Researcher: The target is an ester cyclase from Deinococcus: MPPTDRVPISGIPHCLAPAFGRINMNHQHIRNIIRRENEEMWTGKNSEIFRESSHAHRVTHSGTDGDIVGHDAHVEMAKLYLNAFSDHHMRIDHLVVEEDHAAYRITHHVKHTGPFMGFEPTGKDITMVMSYFVRFEGDKIAESWMMWDSVLLLRQLGVEIPMGQA

The starting design is a 78-residue minibinder: GRKFIITLEVDGKETVVAVVEGNTITLYEFEVKDNSDVTLRVYDEDGKVLRTVTMEKASEFQIRMAVRMLAKLFLAAN

Here is the predicted structure of the unmutated complex.
């Protein structure tokens, strides 16, 4: 008696099915990871996605805003943004991949509905544009470099500097 | 450029945490715990308070980020 007269389709040798997407370490895999992280984080409001998408040693360099190091810090930073901003609409504007690196630009349209860095919610519509350069180790993000105009964000919130009041 | 002094107050103790002068931000070492109620103030060189930011139950990360963002904002004014 054969072990079973029902062989699962998934158990059939794949020599005749070249489009199964098995072992895809190419650019499409990297694009999928980046897209999933951003969709889960922003649209899905899932800050825990960084624990899946990133190595435990992931560092995000935010320029003069400082470094974000490790899973907990990335999740905490995500929560700060999710608490401050709602009605997220995001678009990855441009995404290029080369070997184990990627670079992309992302535009967010949000509403300022919660406290942000001590500034009370304004109800204003905000546009945030961020650029990333990302380095992978295997199928997880190990390091990223983020650029955004945080002064522009504060100005959109109506934060003004008293000029010439001395 | 103008000079701005950024302070952190926690538990009634106010300390200087950043100075903005000309094109330069100087960040000072300071201690702060997670889940702190803090006040950040920006002074001009005559001691006038230009901005006050209050944060309740803020993480150490939030406080340090807010100091940097305020410093950058006032640097941009120079």
């Amino acid at each position: 008696m054969p072990p079973t007269d029902r062989v699962p389709i998934s158990g059939i040798p794949h020599c005749l099915a070249p489009a199964f997407g098995r072992i895809n370490m190419n650019h499409q895999h990297i694009r999928n990871i980046i897209r999933r992280e951003n969709e889960e984080m922003w649209t899905g409001k899932n800050s825990e996605i960084f624990r899946e998408s990133s190595h435990a040693h992931r560092v995000t360099h935010s320029g003069t805003d400082g470094d974000i190091v490790g899973h907990d810090a990335h999740v905490e930073m995500a929560k700060l943004y999710l608490n401050a901003f709602s009605d997220h609409h995001m678009r990855i504007d441009h995404l290029v991949v080369e070997e184990d690196h990627a670079a992309y630009r992302i535009t967010h349209h949000v509403k300022h509905t919660g406290p942000f860095m001590g500034f009370e919610p304004t109800g204003k519509d905000i546009t945030m544009v961020m650029s990333y350069f990302v380095r992978f180790e295997g199928d997880k993000i190990a390091e990223s470099w983020m650029m955004w105009d945080s002064v522009l964000l504060l100005r959109q919130l109506g934060v003004e500097i008293p000029m010439g009041q001395a | 450029g103008r000079k701005f002094i950024i302070t952190l107050e926690v538990d009634g103790k106010e300390t200087v945490v950043a100075v903005v002068e000309g094109n330069t931000i100087t960040l000072y070492e300071f201690e702060v715990k997670d889940n702190s109620d803090v006040t950040l103030r920006v002074y001009d060189e005559d001691g006038k308070v230009l901005r006050t930011v209050t944060m309740e139950k803020a993480s150490e990360f939030q406080i340090r980020m807010a100091v940097r963002m305020l410093a950058k904002l006032f640097l941009a004014a120079n």

What does the site look like?

Modeller: All structures and binding outcomes here are computed predictions, not measurements. The site is largely hydrophobic, with target M77, L80 and L154 in helices and target I68, F116 to F119 and I161 in loops, alongside the target's acidic D65. The binder meets it with its helix and fifth strand. Each step makes substitutions in the baseline, the best binder so far.

Researcher: Binder F61, in the helix, rests against target I68, M77 and L80. Is F61P predicted to bind more strongly?

Modeller: No, it appears comparable, so the baseline stays. Proline touches target A73 instead, while binder S59 and Q62 reach target E76 and binder R2 meets target G164. These gains may offset the lost ring.

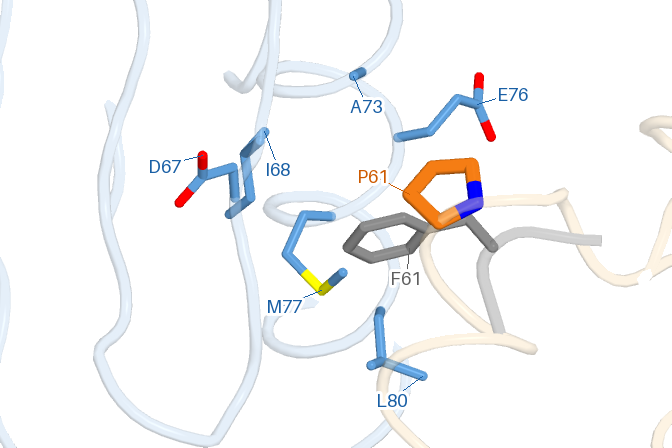
F61P near target I68, A73, M77 and L80, with the old side chain gray, the new one orange and target residues blue. Throughout, dashed lines are the polar contacts of just the one model drawn; the text goes by what most predictions agree on, which may be fewer bonds.

Researcher: Binder L50, on the fifth strand, grazes target P162. In the helix, K72 forms a salt bridge with target D65 and a hydrogen bond to target S150. Does L50I/K72Y tend to improve or spoil binding?

Modeller: It tends to spoil predicted binding and is dropped. The variant cannot be placed reliably on the target. Losing the lysine's charge pairing could be responsible, but this step does not separate the substitutions.

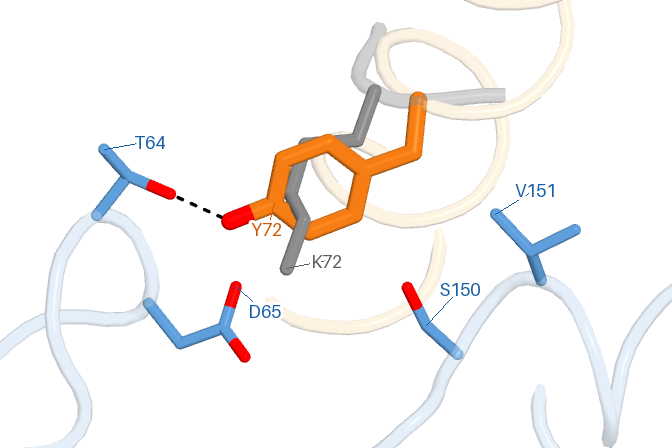
K72Y beside target T64, D65, S150 and V151.

Researcher: L73, in the binder's helix, touches target L154 and I161. Which binds more tightly, L73Y or the baseline?

Modeller: Neither; they look equivalent in the prediction, so leucine stays. Tyrosine keeps those partners and adds target V159, hydrogen bonding to its backbone, while binder K72 loses its bond to target S150. The gains and costs may cancel.

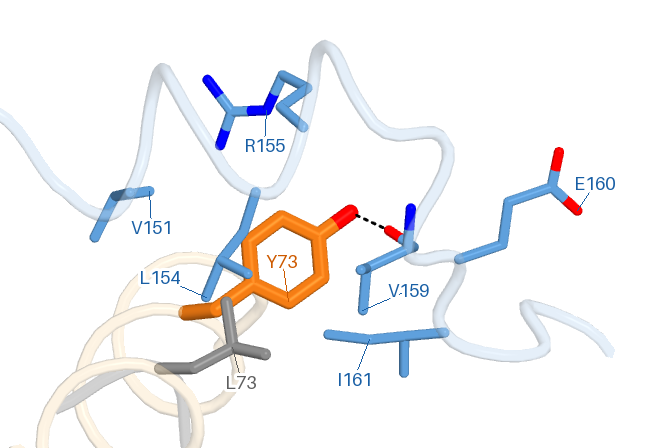
L73Y among target L154, V159 and I161.

Researcher: Does L73F, replacing that same leucine against target L154 and I161, impair binding?

Modeller: No, it improves predicted binding and becomes the baseline. Phenylalanine keeps both contacts and extends to target V151, R155, V159 and E160, although binder K72 again loses its bond to target S150. The ring probably fills this mostly nonpolar pocket better than leucine, without the cost of burying tyrosine's hydroxyl.

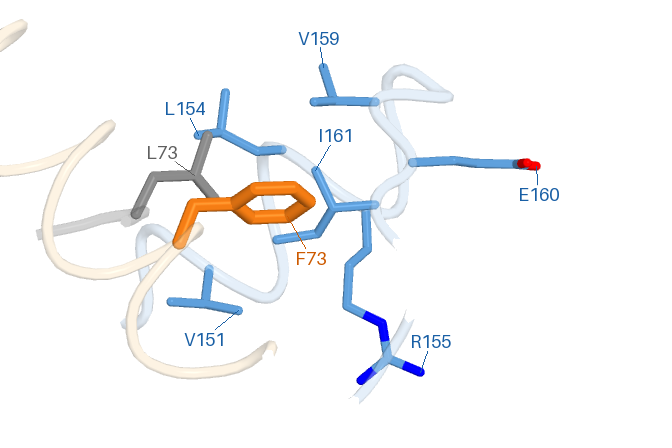
L73F among target V151, L154, R155, V159, E160 and I161.

Researcher: Binder F73 now occupies that pocket, between target V151, L154 and I161. Is F73R expected to bind more strongly?

Modeller: No, it is predicted to bind far more weakly, and F73 stays. No dependable bound arrangement emerges. Arginine would presumably bring a water-loving positive charge among hydrophobic side chains and close to target R155.

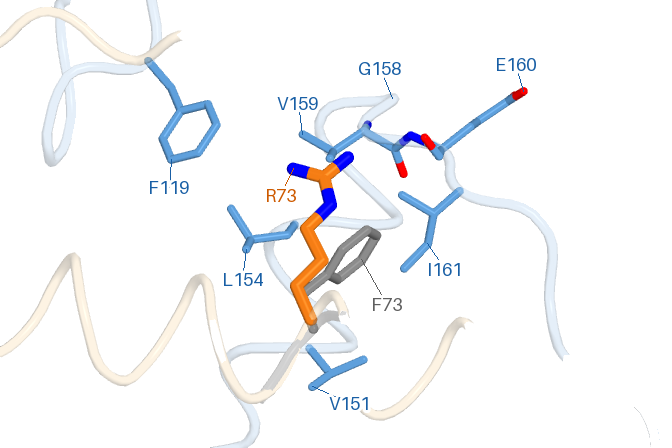
F73R laid onto the earlier design's pose, near target V151, L154, V159 and I161.

Researcher: In the binder's helix, A66 just brushes target M117 and A77 lies against target I161. Does A66W/A77I tend to help or harm binding?

Modeller: It is predicted to harm it greatly, so both alanines remain. The variant's position on the target is uncertain. Larger side chains may keep the helix from seating closely, though either substitution could be the cause.

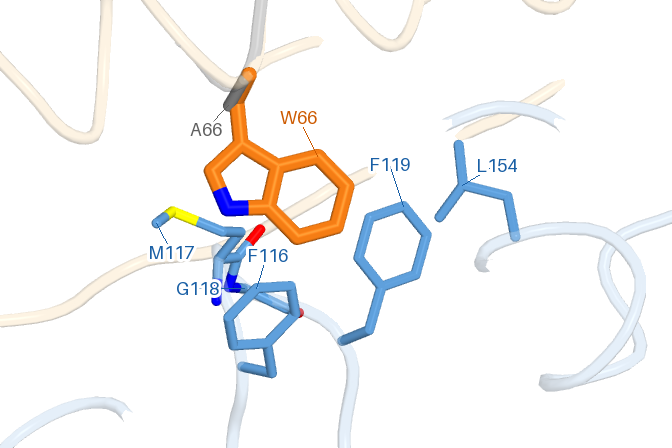
A66W laid onto the earlier design's pose, near target F116, M117 and F119.

Researcher: Compare A77F, at that alanine beside target I161, with the baseline. Which binds more tightly?

Modeller: The baseline does, by prediction, and is kept. The ring still touches only target I161, while binder Q62, M65 and M69 lose target M117, W148 and L154, respectively. Extra bulk at this end seems to shift the rest of the helix.

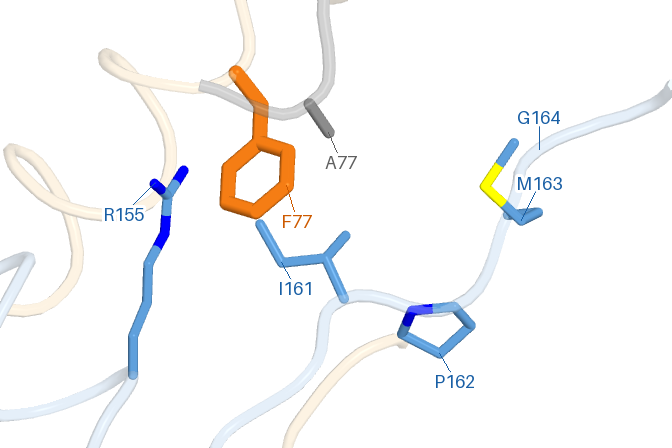
A77F beside target R155, I161, P162 and M163.

Researcher: M55, on the binder's fifth strand, leans on target M117. Does M55Y impair binding?

Modeller: Yes, modelled binding is impaired, so methionine stays. There is no trustworthy placement from which to read contacts. A rigid ring may fit against this target loop less easily than a flexible chain.

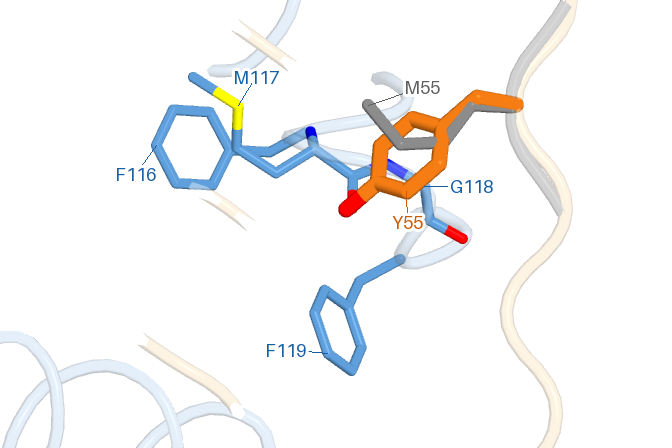
M55Y laid onto the earlier design's pose, beside target F116, M117, G118 and F119.

Researcher: R68, in the binder's helix, contacts target T64 and D65 and hydrogen bonds to the backbone of that threonine. Is R68H predicted to bind more strongly?

Modeller: No, it appears comparable, and R68 is retained. Histidine reproduces the contacts and the hydrogen bond. This suggests that a polar donor can serve here without arginine's length or persistent charge.

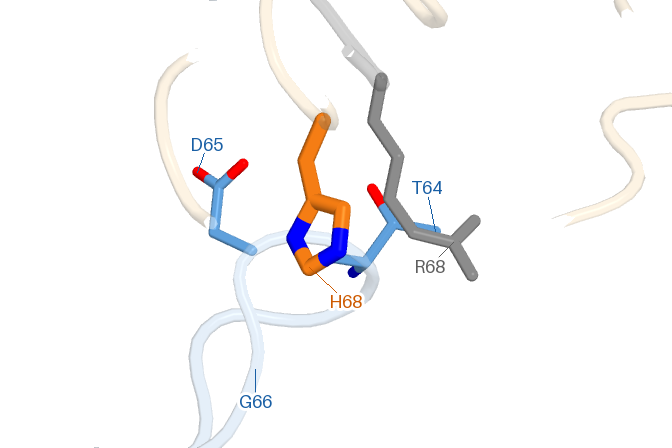
R68H next to target T64, D65 and G66.

Researcher: Back to binder F73, which touches target V151, L154, R155 and V159 to I161. Tell me whether F73M tends to improve or spoil binding.

Modeller: It tends to spoil computed binding and is set aside. The bound geometry is unresolved, but hydrophobicity alone seems insufficient: methionine lacks the ring's broad face and has more flexibility to lose on binding.

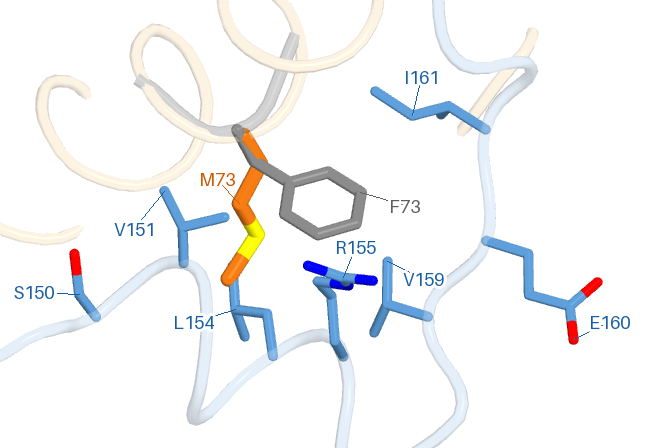
F73M laid onto the earlier design's pose, among target V151, L154, V159 and I161.

Researcher: In this baseline, binder F61 contacts target I68 and M77, while K72 only skims target T64, S150 and V151. Which binds more tightly, F61D/K72E or the baseline?

Modeller: The baseline, by a wide predicted margin, so it stands. The variant finds no reliable placement. Aspartate would face a hydrophobic patch, and either new acid could be repelled by target D65, but their shares cannot be separated.

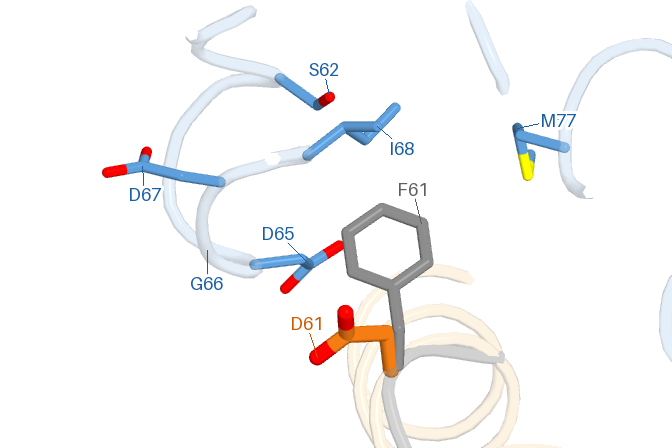
F61D laid onto the earlier design's pose, near target D65, I68 and M77.

Researcher: A76, near the end of the binder's helix, makes only glancing contact with target V151. Does A76S impair binding?

Modeller: No, it improves predicted binding and is carried forward. Serine sits against target V151 and hydrogen bonds to target R155. Its hydroxyl probably helps by giving the arginine a partner while adding little bulk.

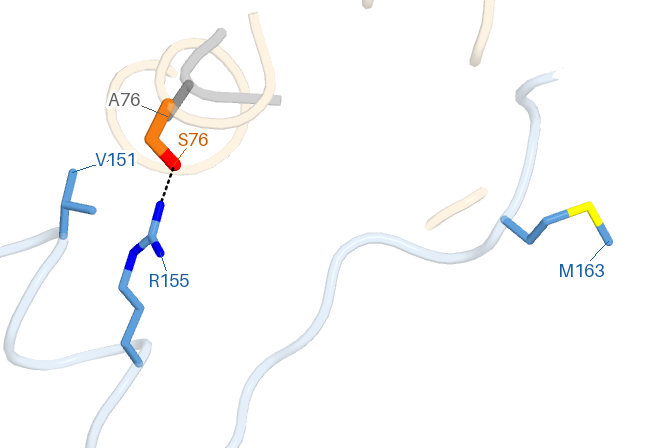
A76S beside target V151, R155 and M163.

Researcher: M65, in the binder's helix, nestles against target M77, M117 and W148. Is M65Q predicted to bind more strongly?

Modeller: No, it appears to bind more weakly, so M65 stays. Glutamine keeps target M117 and meets target D65, but gives up target M77 and W148. Binder R68 also loses target T64. An amide probably suits this sulfur-rich, aromatic surface poorly, despite the similar side-chain length.

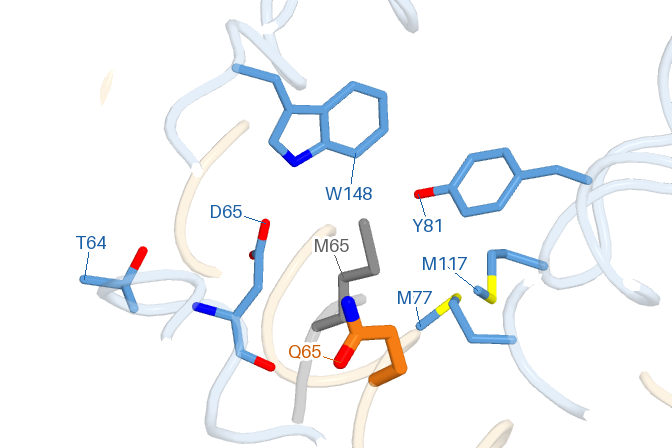
M65Q among target D65, M77, M117 and W148.

Researcher: Binder F61 lies against target I68 and M77, and binder R68 against target T64. Does F61N/R68F tend to improve or spoil binding?

Modeller: It spoils predicted binding badly and is dropped, with no well-defined complex to inspect. It may mismatch both sites, putting an amide by hydrophobic residues and a nonpolar ring by a polar loop. Neither substitution can be blamed individually.

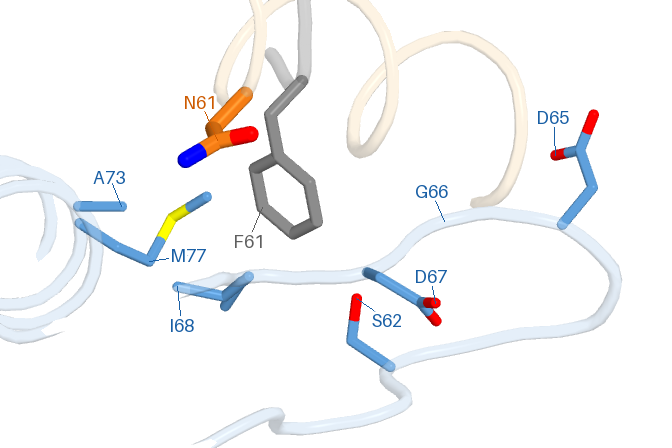
F61N near target I68, A73 and M77.

Researcher: R51, on the binder's fifth strand, currently touches target V159, and F61 still meets target I68 and M77. Compare R51L/F61Y with the baseline: which binds more tightly?

Modeller: R51L/F61Y is predicted to bind far more tightly and becomes the baseline. Leucine settles against target F119, while tyrosine keeps target I68 and M77 and adds target L80. Better hydrophobic contact at both patches is a plausible reason, but the credit belongs to the pair.

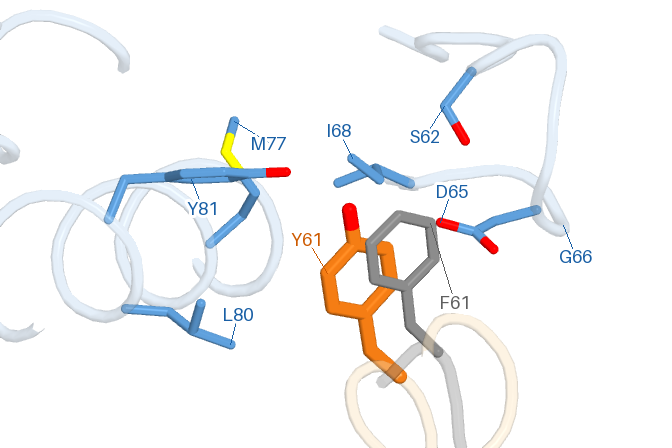
F61Y among target I68, M77, L80 and Y81.

Researcher: Here binder F73 contacts target V151, L154, R155, V159 and I161. Does F73L, restoring the starting residue, impair binding?

Modeller: Yes, predicted binding is impaired, and phenylalanine stays. Leucine holds target L154, V159 and I161 but misses target V151 and R155. Binder F4 also loses target I161, and binder M69 loses target W148. The smaller side chain probably underfills the pocket.

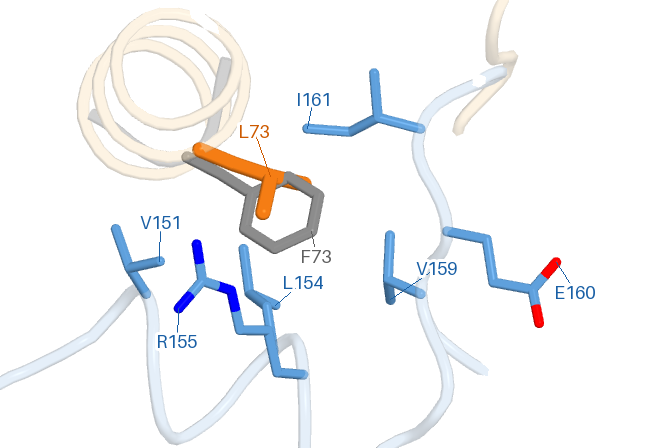
F73L among target V151, L154, R155, V159 and I161.

Researcher: Binder L50 now rests on target P162. Is L50I alone predicted to bind more strongly?

Modeller: No, it appears comparable, so L50 remains. Isoleucine makes no consistent target contact, suggesting that touching this proline matters little. That also points to K72Y as the likelier problem in L50I/K72Y, although the baseline differs.

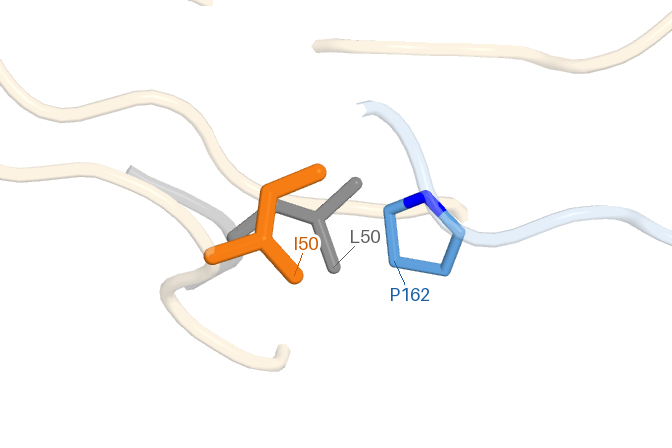
L50I beside target P162.

Researcher: F4, on the binder's first strand, touches target I161, and binder M65 now meets target D65, M117 and W148. Does F4M/M65E tend to improve or spoil binding?

Modeller: It is predicted to spoil it severely and is not kept. Binder M4 has no stable target contact, and E65 keeps only target M117 and W148. Binder R2 and R68 lose their hydrogen bonds to the backbones of target P162 and T64, respectively. A charge on nonpolar surface near target D65 is probably costly, consistent with M65Q, but losing the F4 ring may contribute too.

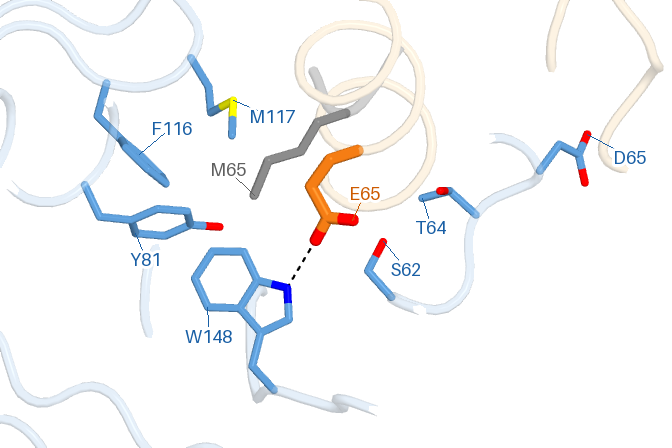
M65E near target T64, D65, M117 and W148.

Researcher: Which design comes out best overall?

Modeller: The one carrying R51L/F61Y/L73F/A76S. It has a confidently modelled interface and is predicted to bind far better than the start.

Its sequence is: GRKFIITLEVDGKETVVAVVEGNTITLYEFEVKDNSDVTLRVYDEDGKVLLTVTMEKASEYQIRMAVRMLAKFFLSAN

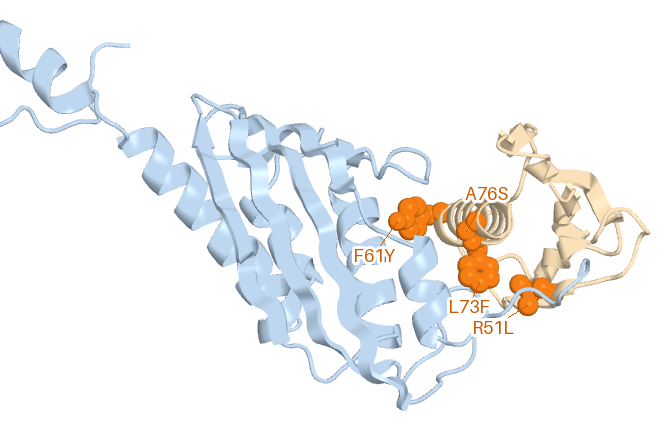
The whole final complex, with the target pale blue, the binder pale orange and side chains that differ from the start as orange spheres.

Researcher: What does this target want from a binder?

Modeller: The predictions favor a hydrophobic helix face with polar partners at its edges. The clearest preference is phenylalanine at binder position 73, in the pocket around target V151, L154 and I161. Leucine, methionine and especially arginine fare worse, and tyrosine only matches leucine. Methionine is favored over glutamine at binder position 65, against target M117 and W148. Binder M69 lies between these patches, though no substitution tests it.

Binder Y61 and L51 are favored together, the first covering target I68, M77 and L80 and the second target F119. Proline's tolerance at position 61 suggests that a ring there is not indispensable. At the edges, a small hydroxyl at binder position 76 suits target R155, arginine or histidine serves at 68, and leucine or isoleucine at 50.

The predictions argue against large rings at binder positions 55 and 77, and against charge in the pocket at 73. With less certainty, because the evidence comes from paired substitutions, they also discourage bulk at 66, asparagine at 61, phenylalanine at 68, tyrosine at 72, and acids at 61, 65 or 72, near the target's D65.